Target, a flavodoxin from Alphaproteobacteria: MTKVLVVYYSRTGHTRQIAEAIASACGGDLEAILEPRSRMGVFGFIRSVIESLWESVAEIAPSKKSPGDYDLVILGTPVWAGNMSSPMRAYIRRYRERLPRVAFFCSLIGANPDKALPKMAAACGKDAAATLEVRESELQAGAHTAKISDFLKSIEL

Starting design, an 86-residue minibinder: DDDDEDILDSAEELAEELDLSPRIARAYMEFIIELVKKLEDNEDPEERKRIFNEILDEFEEVEKNNSSEEALDEIERRFEELLENQ

Predicted starting complex, target first:
Amino acid sequence: MTKVLVVYYSRTGHTRQIAEAIASACGGDLEAILEPRSRMGVFGFIRSVIESLWESVAEIAPSKKSPGDYDLVILGTPVWAGNMSSPMRAYIRRYRERLPRVAFFCSLIGANPDKALPKMAAACGKDAAATLEVRESELQAGAHTAKISDFLKSIEL
Amino acid sequence: DDDDEDILDSAEELAEELDLSPRIARAYMEFIIELVKKLEDNEDPEERKRIFNEILDEFEEVEKNNSSEEALDEIERRFEELLENQ
């Protein structure tokens, strides 16, 4: 059986909800990327957007699970300003040399993910086996379940 | 360029998350566009980030009074002073 780790960053819980659904559907483990400081409030949101725009690397807690122990790591992030979140960029930079095969998912409201996913692949130094995009409206409608099923099937899970 | 559009696209998310009127959320993001443009003259990414965070800390202090329109007016005034001093 493929050993899968789902690694995600979530500011308000939307990306976490998607990550949990993926892990449940494939029997994978979960790793939340944690930060020492909160990003809540108007200016926490604004900092998040601008750090994504500037491709900043956030300060993150050490991972509790080693990505090198897995056959596949699925990386999940909100998309802001056409880019991954700065905590996800920090995770990829720190653990790049230990990443096995990867797949990506993202959460968004109005942003276009077309710029973000190639930038994640570039940061990993490898192409994703599959990608998944879930809009907040799809999550609220429950449409994400079918999209997750298709995503996992495309990578034979 | 594409950066302005990317920043403005976030106004909808800001308005929904913080229960702000669309007008106020857009006004915040428009100020951020002007600040980012000013700071992009500085080619050192770490100094740019440091200055950005210092300015946002100041705006956060203004926002603590929690009248969105009053905070926005004061941020506008202070932002004009910051632009003139750069």

The site centred on a hydrophobic helical face of the target (V42, F43, F45, I46, V49, I50, L53, W54), bordered by loops around R11, W80 and I109. Binder helix 1 ran between this face and the loops, while helices 2 to 4 covered the rest of the face. All structures and binding outcomes here were computed by a model, and none was measured.

## Variant 1: D2P+E17Q+I32V+R48L

Binder E17 formed a salt bridge with target R11, I32 touched target I46 and I50, R48 touched target W54, and D2 had no steady partner. Judged against the running best, these swaps diminished predicted binding. Q17 hydrogen-bonded to target R11 and T12, P2 grazed target K115, and V32 and L48 kept the old partners. Losing the charge pair with R11 may have hurt, though that swap was not isolated.

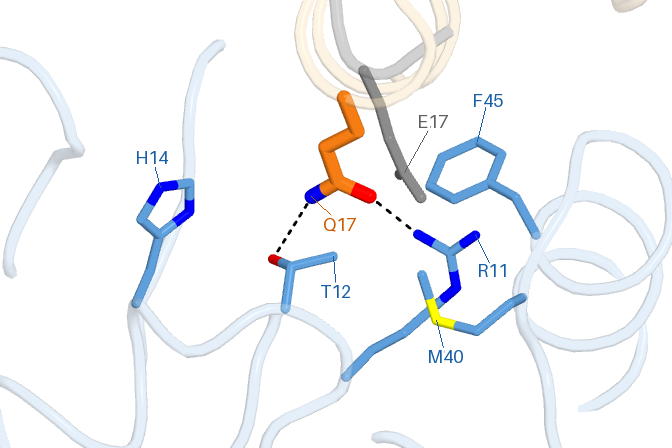
Binder swap E17Q, old side chain gray and new orange, near target R11, T12 and H14 in blue. Here and below, any dashes link polar atoms that lie close in one sampled model; the text goes by what most predictions agree on, which may be fewer bonds.

## Variant 2: D6A+F59Y

Binder D6 touched target A81 and paired with target K115, while F59 rested on target F43. The predicted call was essentially unchanged binding. A6 kept the A81 contact and Y59 stayed on F43, suggesting that this salt bridge was dispensable here.

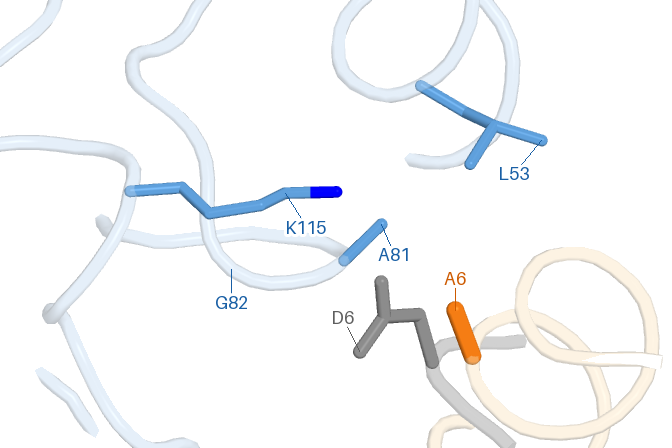
Binder swap D6A near target A81, G82 and K115.

## Variant 3: I7V

Binder I7 lay against target I50 and L53. With I7V in the binder, predicted affinity held. Valine reached both residues, so the missing methyl group apparently mattered little.

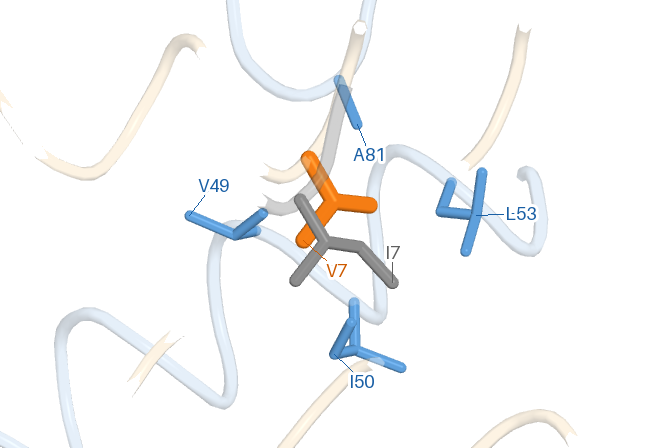
Binder swap I7V near target V49, I50 and L53.

## Variant 4: L20R+F59R

Binder loop residue L20 grazed target V42, and F59 touched target F43. Against the running best, the pair greatly diminished predicted binding. The model could not place the binder reliably, leaving no contacts to interpret. Two long, charged side chains may have suited this hydrophobic patch poorly.

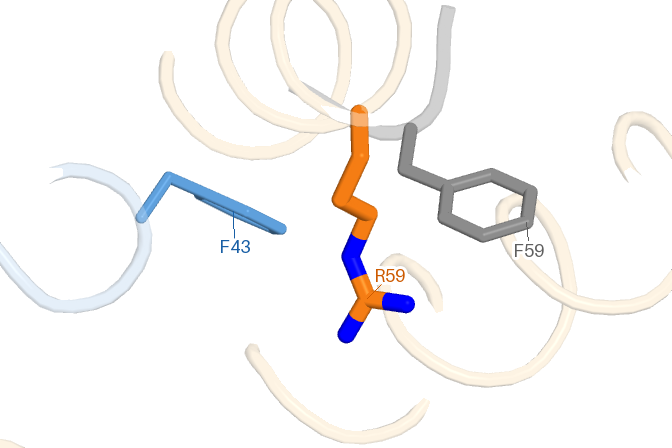
Binder swap F59R beside target F43.

## Variant 5: D2N

Binder D2, at the start of helix 1, made no lasting target contact. The prediction for D2N was about the same binding. N2 only brushed target K115, consistent with a peripheral position.

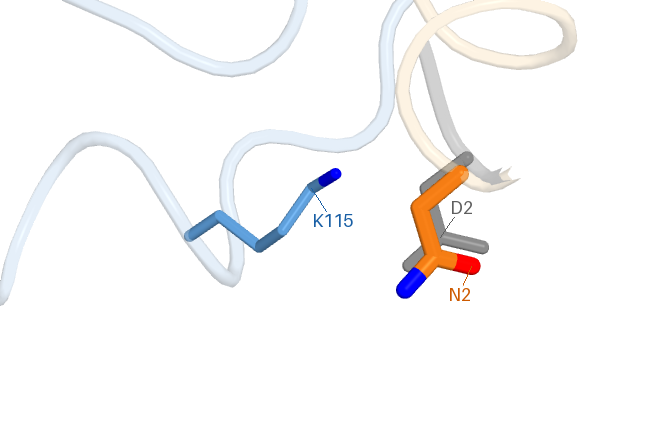
Binder swap D2N near target K115.

## Variant 6: L14F+E17D+Y28Q+R48F

Binder L14 touched target V42 and F45, and Y28 touched target V42 and F43. E17 paired with target R11, and R48 lay on target W54. With these swaps, predicted affinity fell sharply, and no reliable binding arrangement emerged. Crowding at 14, shorter reach at 17 and the lost ring at 28 were all possible causes.

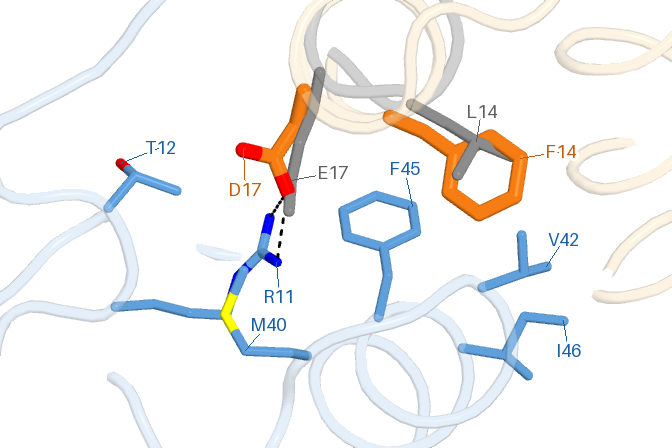
Binder swaps L14F+E17D near target R11, V42 and F45.

## Variant 7: S10V+E17R

Binder S10 sat against target F45 and V49, and E17 paired with target R11. Compared with the running best, the swaps weakened predicted binding. V10 kept those neighbours, but R17 paired with target E136 instead. The binder also lost D6's salt bridge to target K115 and E13's hydrogen bond to target W80. Reversing the charge beside R11 may have unsettled helix 1.

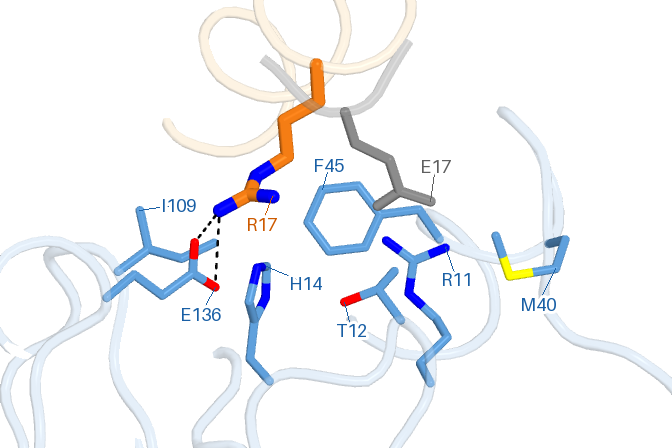
Binder swap E17R near target R11, H14 and E136.

## Variant 8: S10N

Binder S10 offered target F45 and V49 only a short side chain. The predicted call for S10N was enhanced binding, and it became the running best. N10 kept both contacts, reached target W80 and hydrogen-bonded to the backbone of target V79 and A81. Its longer amide probably satisfied loop backbone groups that serine could not reach and valine could not hydrogen-bond to.

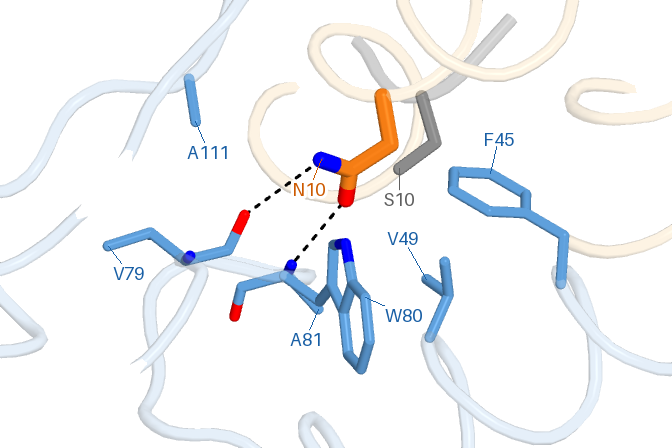
Binder swap S10N near target V79, W80 and A81.

## Variant 9: E12W+E17K

Binder E12 touched target I109, while E17 paired with target R11 and touched T12. With these swaps added, predicted affinity dropped steeply. W12 merely grazed I109, K17 brushed target H14 and E136, and binder D6 lost its salt bridge. Repulsion from R11 was a plausible cause, though the bulky tryptophan may have contributed.

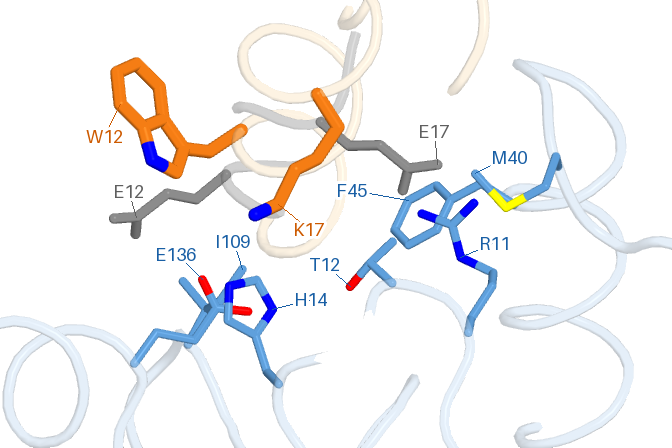
Binder swaps E12W+E17K near target R11, I109 and E136.

## Variant 10: D9E+K49E

Binder D9 skimmed target G110, A111 and N112, and K49 skimmed target W54 and S56. Judged against the running best, the pair left predicted binding about level. E9 touched A111 and hydrogen-bonded to the N112 backbone, while E49 bonded to S56. These gains may have been offset, since E49 sat near the like-charged target E51 and binder N10 lost its bond to target V79.

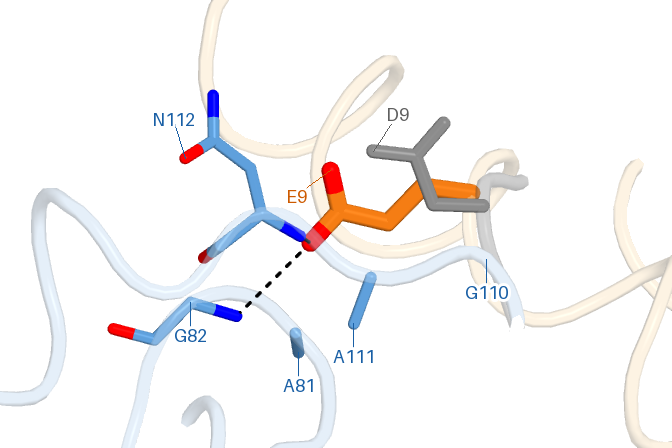
Binder swap D9E near target G110, A111 and N112.

## Variant 11: D9R+E13Q+L18E+L56I

Binder D9 skimmed the target's G110 loop, and E13 touched target F45 and I109 and hydrogen-bonded to W80. Binder L18 touched target G41 and V42, and L56 touched target F43, I46 and R47. The prediction was stronger binding, and all four swaps joined S10N in the running best.

E18 kept its neighbours and added a salt bridge to target R11, while binder E17 gained hydrogen bonds to target T12 and H14. R9 settled against target A111 and N112. Q13 lost the W80 bond, and I56 lost I46. Another acid beside R11 plausibly helped, but no swap could be credited alone.

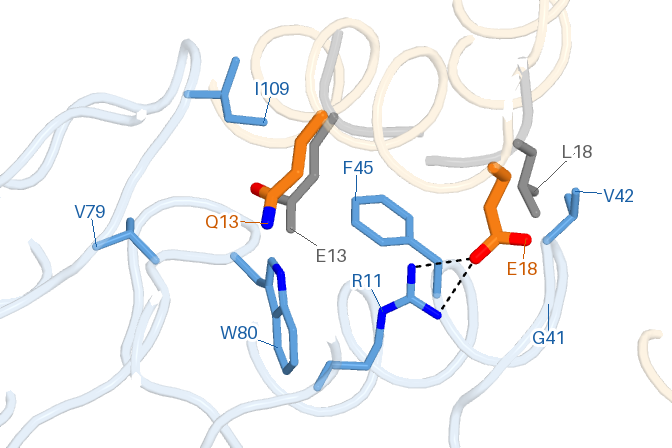
Binder swaps E13Q+L18E near target R11, V42, F45 and W80.

## Variant 12: F59G+E60A

Binder F59 and E60 both leaned on target F43, and E60 paired with target R47. With both shortened, predicted affinity rose, and the pair was carried forward. G59 and A60 scarcely reached F43, but binder I32, L35 and L39 gained contacts with target V49, I50 and W54, respectively. Less bulk on helix 3 may have let helix 2 seat more closely.

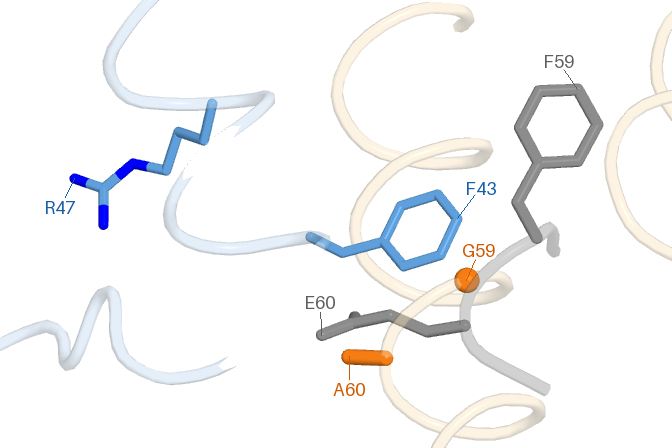
Binder swaps F59G+E60A near target F43 and R47.

## Variant 13: E12M+E16V+L20E+I75Q

Binder E12 and E16 touched target I109, L20 grazed target V42, and I75 touched target F43. Relative to the running best, the set greatly diminished predicted binding. The binder shifted, and its D3 and D6 lost target contacts. M12 and E20 had no steady partners, V16 hardly reached I109, and Q75 stayed on F43. A looser hold on I109 or a charge at 20 could have driven the shift.

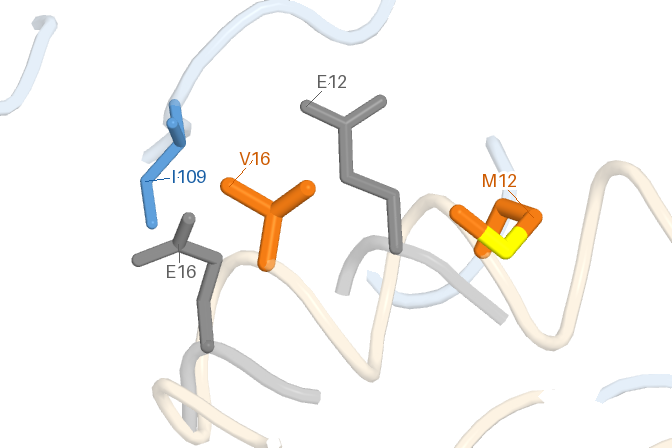
Binder swaps E12M+E16V near target I109, with the old binder laid onto the new pose.

## Variant 14: N53D+I75V

Binder N53 brushed target R37, and I75 rested on target F43. The predicted call was no real change in binding. D53 had no steady partner, while V75 stayed on F43, joined by binder A71. A smaller hydrophobic residue seemed sufficient there.

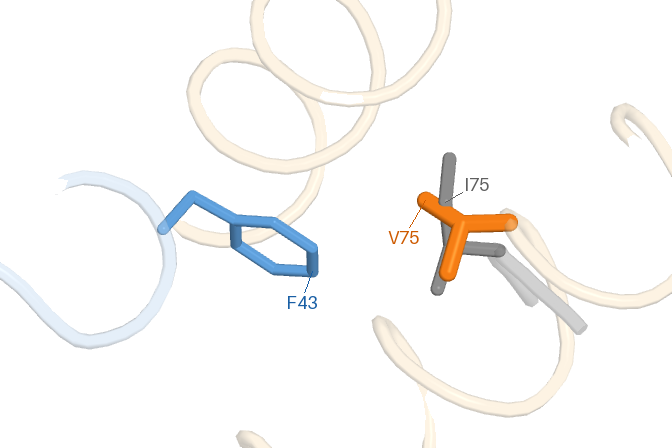
Binder swap I75V beside target F43.

## Variant 15: K49M

Binder K49 had no lasting target contact in the running best. With methionine there, predicted affinity held. M49 reached target W54, but binder I32 and L35 lost target V49 and I50, respectively, perhaps cancelling the gain.

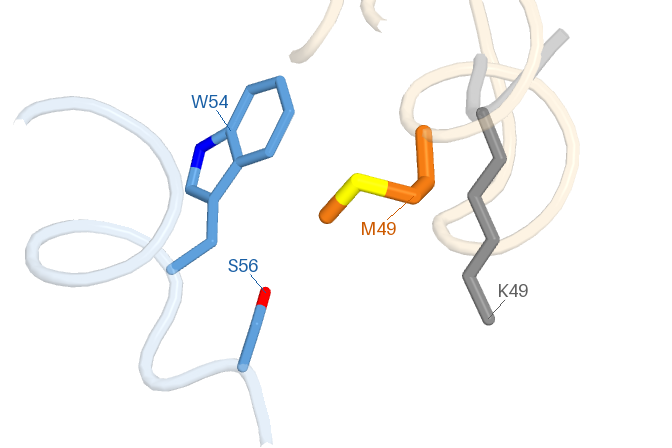
Binder swap K49M near target W54 and S56.

## Variant 16: I7F+E12L

Binder I7 touched target V49, and E12 touched target I109. Judged against the running best, the pair gave far weaker predicted binding. F7 found no steady partner, L12 only grazed I109, and binder D3 and D6 lost target contacts. The ring may have pushed the start of helix 1 away, although E12L could have shared the blame.

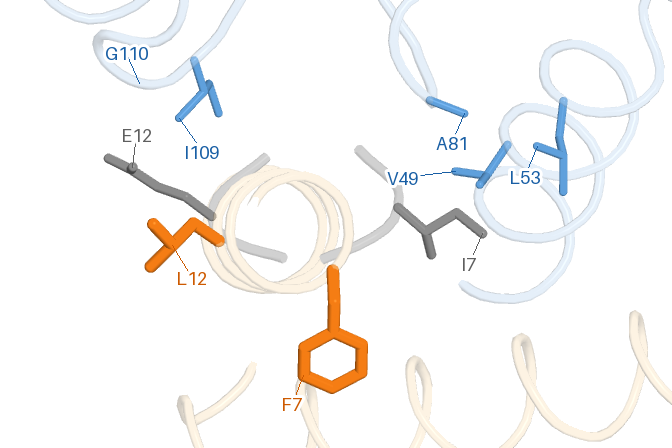
Binder swaps I7F+E12L near target V49, L53 and I109.

## Variant 17: I7L

Binder I7, against target V49, was swapped for its isomer. The predicted call was reduced binding. L7 touched target L53 instead, binder D3 lost its salt bridge to target K115, and N10 lost its bond to target V79. Since valine had been tolerated earlier, branching near the backbone may have helped position helix 1.

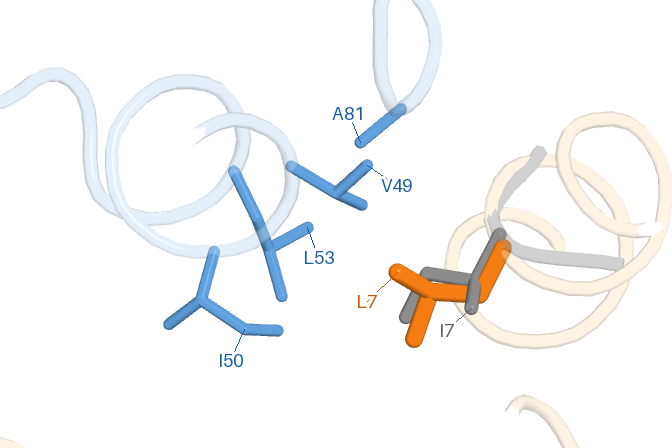
Binder swap I7L near target V49, L53 and A81.

## The overall best

Variant 12, carrying D9R+S10N+E13Q+L18E+L56I+F59G+E60A, was predicted to bind far better than the starting design.

Final sequence: DDDDEDILRNAEQLAEEEDLSPRIARAYMEFIIELVKKLEDNEDPEERKRIFNEIIDEGAEVEKNNSSEEALDEIERRFEELLENQ

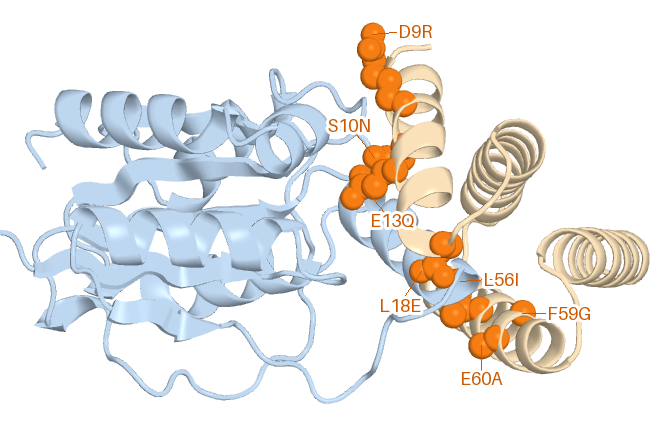
The final complex, target pale blue and binder pale orange, with side chains that differ from the start as orange spheres.

## What this target wants

The predictions favored a hydrophobic centre with polar anchors along helix 1. Binder L14, Y28, I32, L35, V36, L39 and F52 covered the target's helical face. Asparagine at binder position 10, bonding to the backbone of target V79 and A81, was the only gain traced to a single swap. Glutamates at 17 and 18 suited target R11, and isoleucine or valine suited position 7. Small residues at 59 and 60, beside target F43, were favored as a pair.

The predictions disfavored leucine at binder position 7. Every variant that replaced E12 or E17, put a charge at 20 or placed a ring at 7 also fared worse, though always alongside other swaps. New contacts at the rim, as at binder position 49, brought no predicted gain when others were lost in exchange.